# Nanobody design notes: the C-terminal domain of replication factor C

The target is the C-terminal domain of a metazoan replication factor C protein, part of the machinery that loads the sliding clamp onto DNA. The site poses a mixed chemical problem. F119, L124, M127 and F129 offer a greasy surface, while D77 and E122 carry negative charge close by, and the backbone around N75 and T79 can take part in hydrogen bonds. A binder has to cover the greasy part without leaving the charges unanswered.

Every structure and every binding outcome on this page was computed; none was measured.

Target sequence: MIITEQSPKRYPFNDDQVVPDCEWEVFLCETAAMIITEQSPKRLLEVRGRYYELLTHCIPPDIILKRILNELVANCDGTLKAEVTQLAAQYQAQSQLSSKAIFHLEAFTAKFMRIYKQFLEEGLESMGF

Starting nanobody: QVQLVESGGGSVQAGGSLRLSCAASGSISIYSLVGWYRQAPGKQRELVAAIDGAGSTRYADFVKGRFTISRDNAKNTVYLQMNSLKPEDTAVYYCKAMTRTMGASGTLLSYWGQGTQVTVSS

Predicted structure:
């Protein structure tokens, strides 16, 4: 274990490792904001890259899904929130049947983007835009 | 069920300003799509502005930069700041919130407030 030299010895004074939850939690909040502000294939690829970074830093996939869900539903109304929560549970169950966590994380994200984009487009059209 | 309450209307001289508020209660979040409409006497209700959950805004052409829609997530409230008011802005202003129901097709639901009167004197 050469990459994570820090834990058993000592860290530099201002090392971000001593406040690890804040860094990856901020990273997830930023990722959720990326999903909410744009629902395009290009944005999905960017989000996939961020999921890879979380996985390579050993953040458990079920934690990633749970936290991204919490951030996304903060930007949804009550009915949309229930639909998105049910979707997340479905993909979490599928993840338990497969070792390829990145595929399930991306699949959930793509489906959420479609649902949210459809809501916005239908709503704006209904308003007269 | 869901209630939208507009406030901030009133009488003002031409060139003045008012800020309208639309407070949502119940189970609907201001993260929904929210719009402001207005209806002058004898006229059809017309769209003024809209804001989505991400904060993206849209405005009717007649606004011409005079009105600004915004949101305060902590207060579950959407605002319409109206500047440089003209007598032709006199109308009842309504907020409308839209949400999507749970279900296979996902149905859009809309909720209207009762309206707040804005009167602009020359």
């Amino acid at each position: 274990m050469i990459i994570t030299e820090q834990s058993p010895k000592r860290y530099p004074f201002n090392d971000d490792q001593v406040v690890p939850d804040c860094e990856w939690e901020v990273f997830l909040c930023e990722t959720a904001a990326m999903i909410i502000t744009e629902q395009s294939p290009k944005r999905l690829l960017e989000v996939r890259g961020r999921y890879y970074e979380l996985l390579t830093h050993c953040i458990p996939p079920d934690i990633i899904l749970k936290r991204i869900l919490n951030e996304l539903v903060a930007n949804c109304d009550g009915t949309l929130k229930a639909e998105v929560t049910q979707l997340a549970a479905q993909y979490q169950a599928q993840s338990q049947l497969s070792s390829k966590a990145i595929f399930h994380l991306e699949a959930f994200t793509a489906k959420f983007m479609r649902i949210y984009k459809q809501f916005l487009e239908e709503g704006l059209e209904s308003m007269g835009f | 069920q869901v209630q939208l309450v507009e406030s901030g209307g009133g009488s003002v001289q031409a060139g003045g300003s008012l800020r309208l508020s639309c407070a949502a209660s119940g189970s609907i979040s201001i993260y929904s799509l929210v719009g402001w409409y207005r209806q002058a006497p004898g006229k059809q209700r017309e769209l003024v502005a809209a804001i989505d959950g991400a904060g993206s805004t849209r405005y009717a052409d007649f606004v011409k930069g005079r009105f600004t829609i915004s949101r305060d997530n902590a207060k579950n409230t959407v605002y319409l700041q109206m500047n440089s008011l003209k007598p032709e802005d006199t109308a009842v202003y309504y907020c409308k919130a839209m949400t999507r129901t749970m279900g296979a097709s996902g149905t859009l639901l809309s909720y209207w407030g009762q309206g707040t009167q804005v009167t602009v004197s020359s």

Residues are numbered sequentially along each chain as shown, not by an antibody scheme. In the starting model, the binder's CDR1 residues Y31 and L33 met the target's helices, L47, A50 and R58 gathered around F129, and CDR3 supplied M98, T99, R100 and L108. Each design below was compared with the running best at that point.

## 1. L108R

This design carried one mutation, L108R, in CDR3. It is expected to be a weaker binder than the starting nanobody, which remained the running best. L108 had rested against the target's F119 and E122. The model could not place the mutated binder reliably, so the new contacts of R108 are unknown. A likely reason is that a charged side chain is a poor replacement for a greasy one beside F119, even with the acidic E122 nearby.

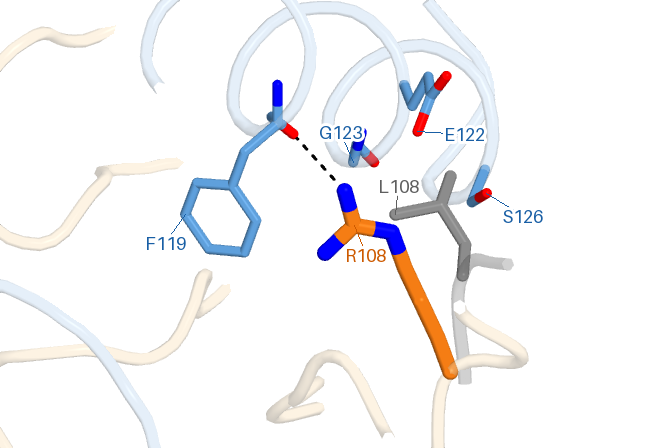
Close-up of L108R near the target's F119, E122, G123 and S126, with the old side chain in gray, the new one in orange and the target's residues in blue. Here and below, any dashes link polar atoms that lie close in one sampled model; a bond that most other predictions lack is treated as absent in the text.

## 2. R100Q

The mutation here was R100Q, also in CDR3. Predicted binding was weaker, and the starting nanobody was kept. R100 had done three things: its backbone hydrogen-bonded to the target's T79, its side chain lay against F119, and its positive charge formed a salt bridge with E122. No dependable pose came out for Q100. Glutamine is polar but uncharged, so it cannot form that salt bridge, which probably contributed to the loss.

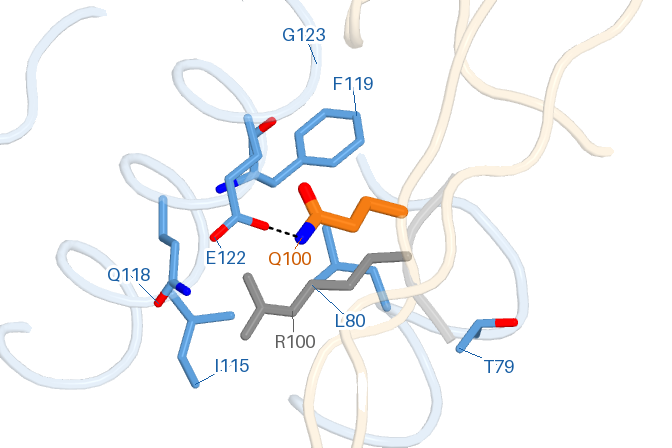
Close-up of R100Q with the target's T79, L80, I115, Q118, F119, E122 and G123.

## 3. S27A, L33T and M98L

Three mutations were made together: S27A and L33T in CDR1, and M98L in CDR3. By the model, this design is less likely to bind, and the running best did not change. S27 had no steady contact with the target. L33 had covered G123, L124 and M127, and M98 had covered G123, S126 and M127. The new binder could not be positioned with any confidence. Threonine is more polar than leucine, which may have suited this greasy patch poorly, but the three mutations cannot be separated.

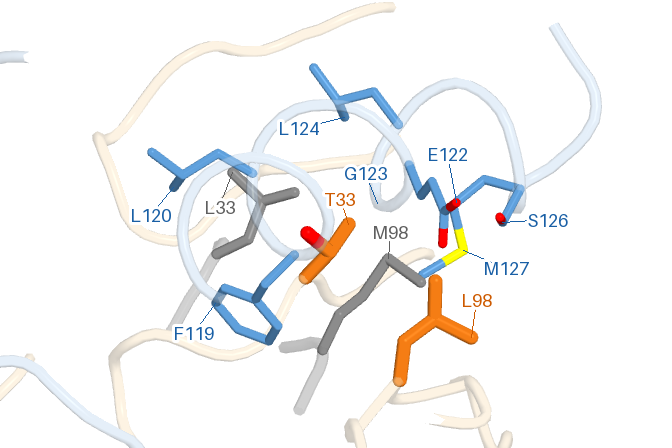
Close-up of L33T and M98L with the target's F119, L120, E122, G123, L124, S126 and M127.

## 4. Y31F

This design made one mutation in CDR1, Y31F. It is expected to be a stronger binder than the starting nanobody and became the new running best. Y31 had lain against the target's A74 and N75. F31 kept only a slight touch on D77, while A54 in CDR2 gained a contact with I36. The mutation removes a single hydroxyl group, and the contacts at position 31 became fewer, so they do not explain the improvement.

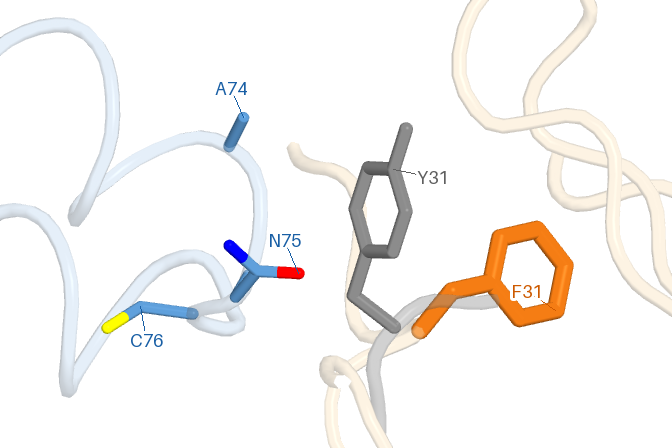
Close-up of Y31F with the target's A74, N75 and C76.

## 5. I30L, S32A and L108F

Starting from the Y31F design, this one combined I30L and S32A in CDR1 with L108F in CDR3. It is computed to be strongly unfavorable, and the Y31F design was retained. I30 had only grazed D77. S32 had hydrogen-bonded to the backbone of N75 and D77 and touched F119, while L108 lay against F119, E122 and G123. The model gave no trustworthy placement afterwards. S32A does remove a side chain able to hydrogen-bond, but this set alone cannot show which mutation did the damage.

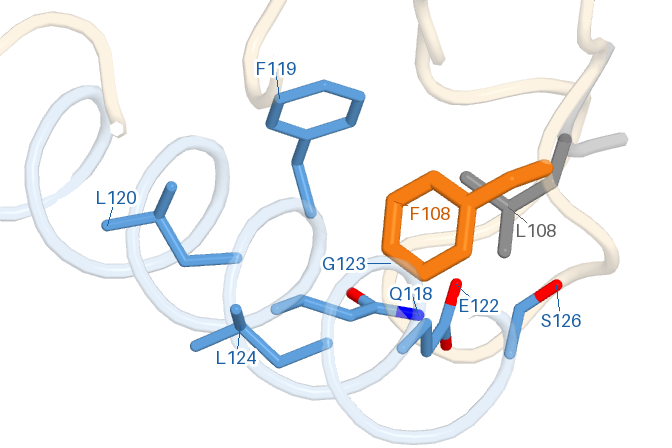
Close-up of L108F, laid onto the earlier design's pose, with the target's Q118, F119, L120, E122, G123, L124 and S126.

## 6. S32A and R58N

Here S32A was paired with R58N in CDR2. Predicted binding was far weaker, so the Y31F design still stood as the running best. S32 held the hydrogen bonds to the backbone of N75 and D77, and R58 lay across L124 and F129. Neither new side chain could be placed confidently. Asparagine is shorter than arginine and may cover less of L124 and F129, though the loss could equally have come from S32A or from the pair.

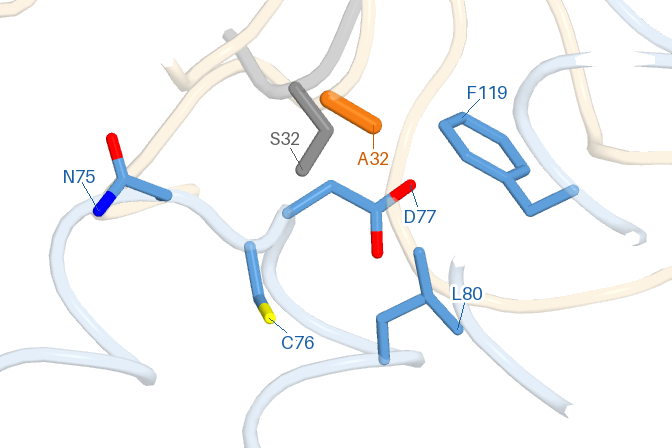
Close-up of S32A, laid onto the earlier design's pose, with the target's N75, C76, D77, L80 and F119.

## 7. L108F

L108F was now made alone. The design is much less likely to bind, by the model, and it was not carried forward. L108 had been in contact with the target's F119, E122 and G123, and F108 had no reliable pose. Phenylalanine is also greasy, so lost greasiness is not the obvious cause; its bulkier, flat ring may simply fit this spot badly. The result also shows that L108F was enough by itself to spoil a design containing it, as in design 5.

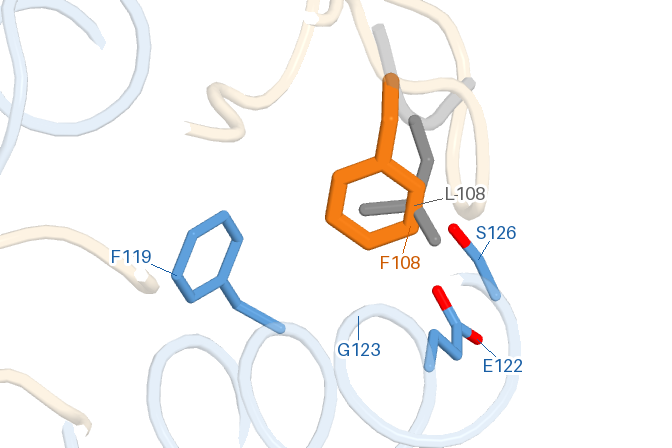
Close-up of L108F with the target's F119, E122, G123 and S126.

## 8. S32A, L33V and M102A

This design combined S32A and L33V in CDR1 with M102A in CDR3. It is expected to be a far stronger binder, and it replaced the Y31F design as the running best. The whole pose shifted. A32 gave up the hydrogen bonds to N75 and D77 but kept F119; V33 kept G123 and M127; A102 left A82 and E83 for a light touch on G78 and T79. Elsewhere, I30 gained C76, A54 moved from I36 to T37, and K96 reached M127, while M98 lost G123. All three new side chains are smaller, which may have allowed the binder to resettle, but no single mutation can take the credit.

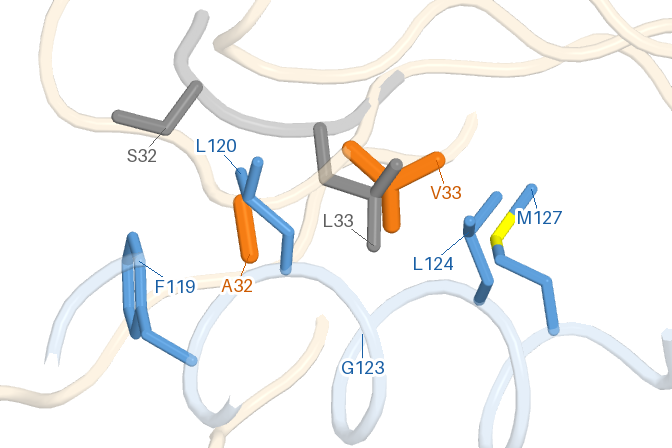
Close-up of L33V and S32A, with the old binder laid onto the new pose, beside the target's F119, L120, G123, L124 and M127.

## 9. D52F

The mutation was D52F, in CDR2. The design is computed to be much less favorable than the running best, which stayed in place. D52 had lain against the target's L124, and F52 could not be placed with confidence. An aromatic ring might look like a natural partner for a leucine, but phenylalanine is much larger than aspartate, and the space here may not accommodate it.

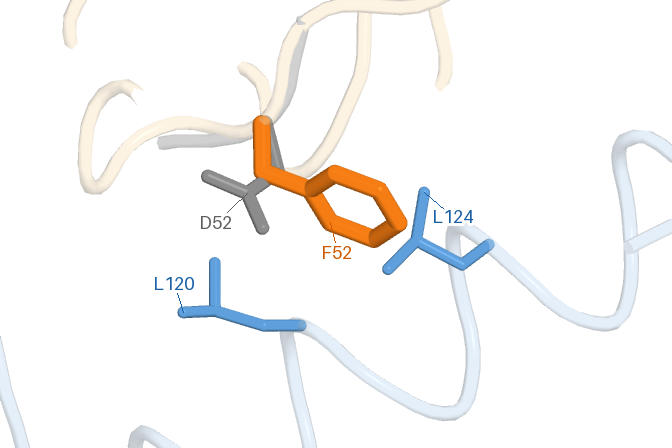
Close-up of D52F, laid onto the earlier design's pose, with the target's L120 and L124.

## 10. R58K, M98L and A104G

This design joined R58K in CDR2 with M98L and A104G in CDR3. Predicted binding fell sharply, and the design was dropped. R58 had covered L124 and F129, M98 had covered S126 and M127, and A104 had only brushed T79. No firm pose was found for the new binder. R58K keeps the positive charge, so loss of charge at that position is not the explanation; beyond that, the contacts leave the cause open among the three.

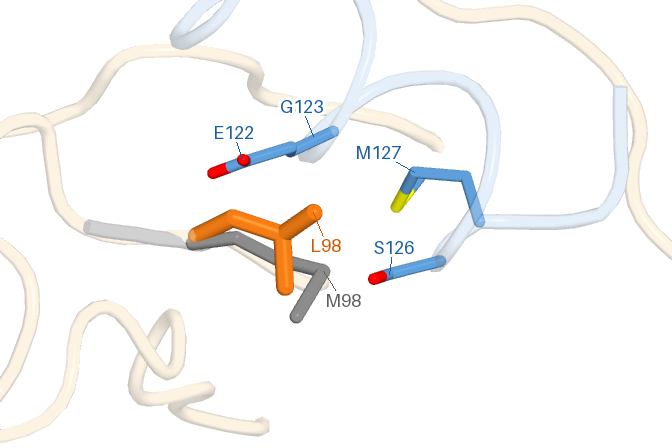
Close-up of M98L, laid onto the earlier design's pose, with the target's E122, G123, S126 and M127.

## 11. I30L

I30L was tested by itself in CDR1. It is expected to make a weaker binder, and the running best held. I30 had met the target's C76 and D77, whereas L30 met N75 and C76. R58 also lost its contact with L124. Isoleucine and leucine are equally greasy and alike in size, so the difference probably lies in side-chain shape.

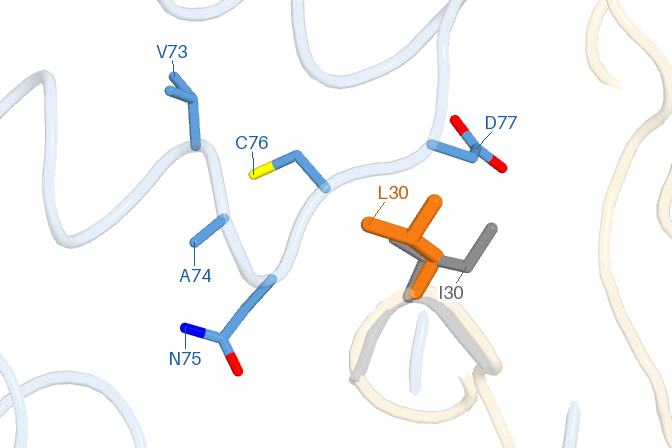
Close-up of I30L with the target's V73, A74, N75, C76 and D77.

## 12. D52T and T99R

Two mutations were combined, D52T in CDR2 and T99R in CDR3. This design is more likely to bind, by the model, and became the running best. T52 kept the contact with L124. At position 99, a hydrogen bond to D77 gave way to a salt bridge with the same residue. S29 also gained a hydrogen bond to the backbone of A74, and R100 now reached L80. Placing a positive charge opposite the acidic D77 is a plausible source of the gain, though the share due to D52T is unknown.

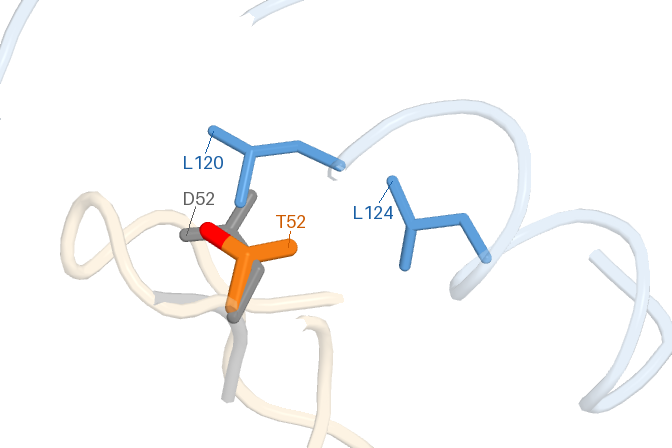
Close-up of D52T with the target's L120 and L124.

## 13. I30A and G53A

I30A in CDR1 was made together with G53A in CDR2. The design is expected to be a much weaker binder, and the running best was unchanged. I30 had rested on D77, while A30 only grazed it. A53 kept the same light touches on I36, Y116 and L120 that G53 had made. The salt bridge from R99 to D77 disappeared, as did R100's contacts with T79 and L80. Alanine offers less greasy surface than isoleucine, which may have loosened this edge, but G53A cannot be cleared.

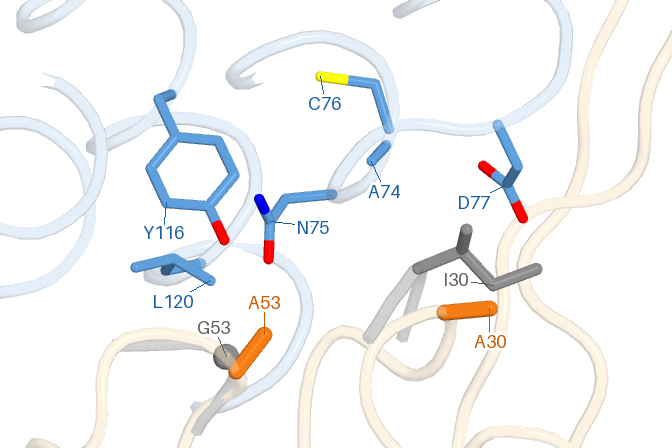
Close-up of I30A and G53A with the target's A74, N75, C76, D77, Y116 and L120.

## 14. S29F and G35Y

Both mutations were in CDR1: S29F and G35Y. Predicted binding was far weaker, and neither was carried forward. S29 had hydrogen-bonded to the backbone of A74, and G35 had lightly touched M127. The model offered no reliable placement for the result. Phenylalanine cannot make the side-chain hydrogen bond that serine made, but G35Y also put a large side chain where there had been none, so the blame is shared.

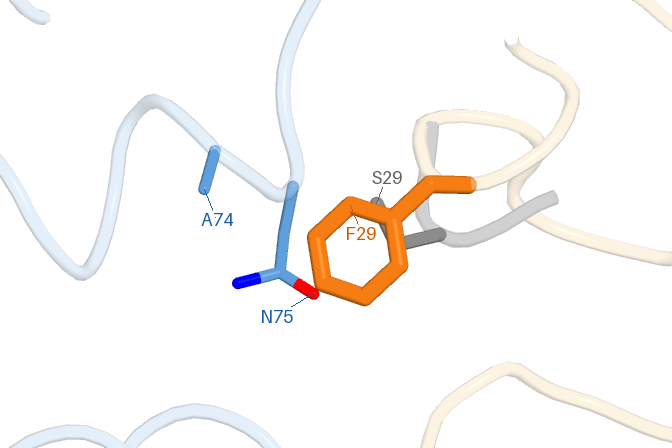
Close-up of S29F, laid onto the earlier design's pose, with the target's A74 and N75.

## 15. A32M

The mutation was A32M, in CDR1. The design is computed to be far less favorable than the running best, which was kept. A32 had touched only F119, while M32 touched F119, E122 and G123. R100 also gained a backbone hydrogen bond to D77. Against that, I30 lost D77, A54 lost T37 and R100 lost L80. The larger side chain may have won its own contacts by disturbing its neighbors'.

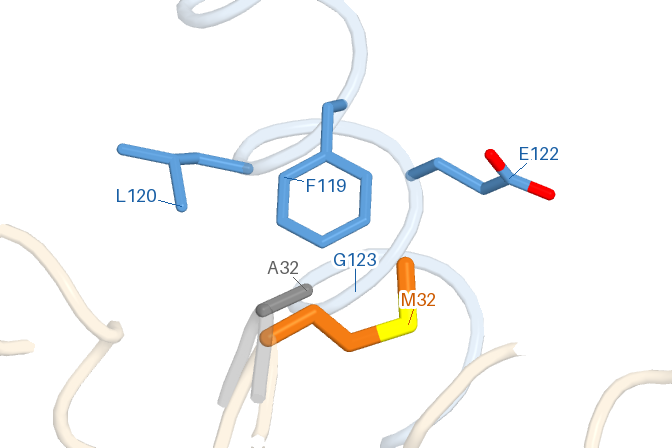
Close-up of A32M with the target's F119, L120, E122 and G123.

## The best design

The overall best was design 12. It carries Y31F, S32A, L33V, D52T, T99R and M102A, and is predicted to bind far more strongly than the starting nanobody.

Best design: QVQLVESGGGSVQAGGSLRLSCAASGSISIFAVVGWYRQAPGKQRELVAAITGAGSTRYADFVKGRFTISRDNAKNTVYLQMNSLKPEDTAVYYCKAMRRTAGASGTLLSYWGQGTQVTVSS

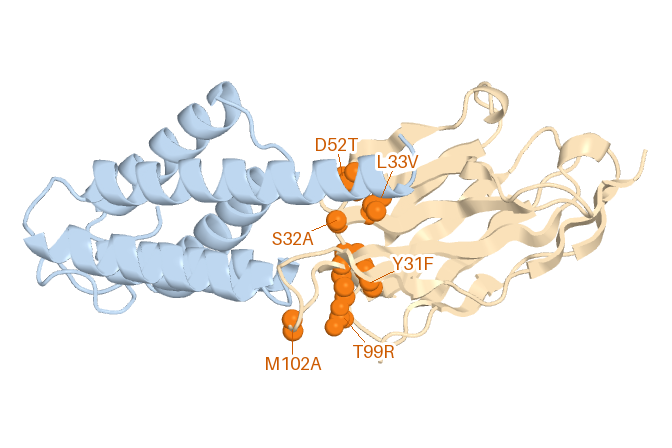
The whole final complex, with the target in pale blue, the binder in pale orange and the side chains that differ from the start as orange spheres.

## What this target wants from a binder

The predictions favor a greasy center with positive charges placed against the acidic residues. Position 108 should stay leucine, since arginine and phenylalanine each lost when tested alone. Position 100 should stay arginine, facing E122 and F119. Arginine at 99 looks useful against D77, although it was tested only alongside D52T.

In CDR1, isoleucine is favored at position 30: leucine alone was worse, and alanine lost in a pair. Position 32 favors a small side chain. Alanine there appeared in both losing and winning combinations, while methionine alone was much worse. Phenylalanine at 31 beat tyrosine, for reasons the contacts do not show. Valine at 33 and alanine at 102 belong to a successful set, but their separate effects are unknown.

In CDR2, position 52 accepted threonine but not phenylalanine. R58 and M98 are best left alone, because every combination that changed either one lost, though neither was tested singly. The main things to avoid are bulky side chains at 32, 52 and 108, and the loss of positive charge at 100. More contacts at one position did not guarantee stronger predicted binding.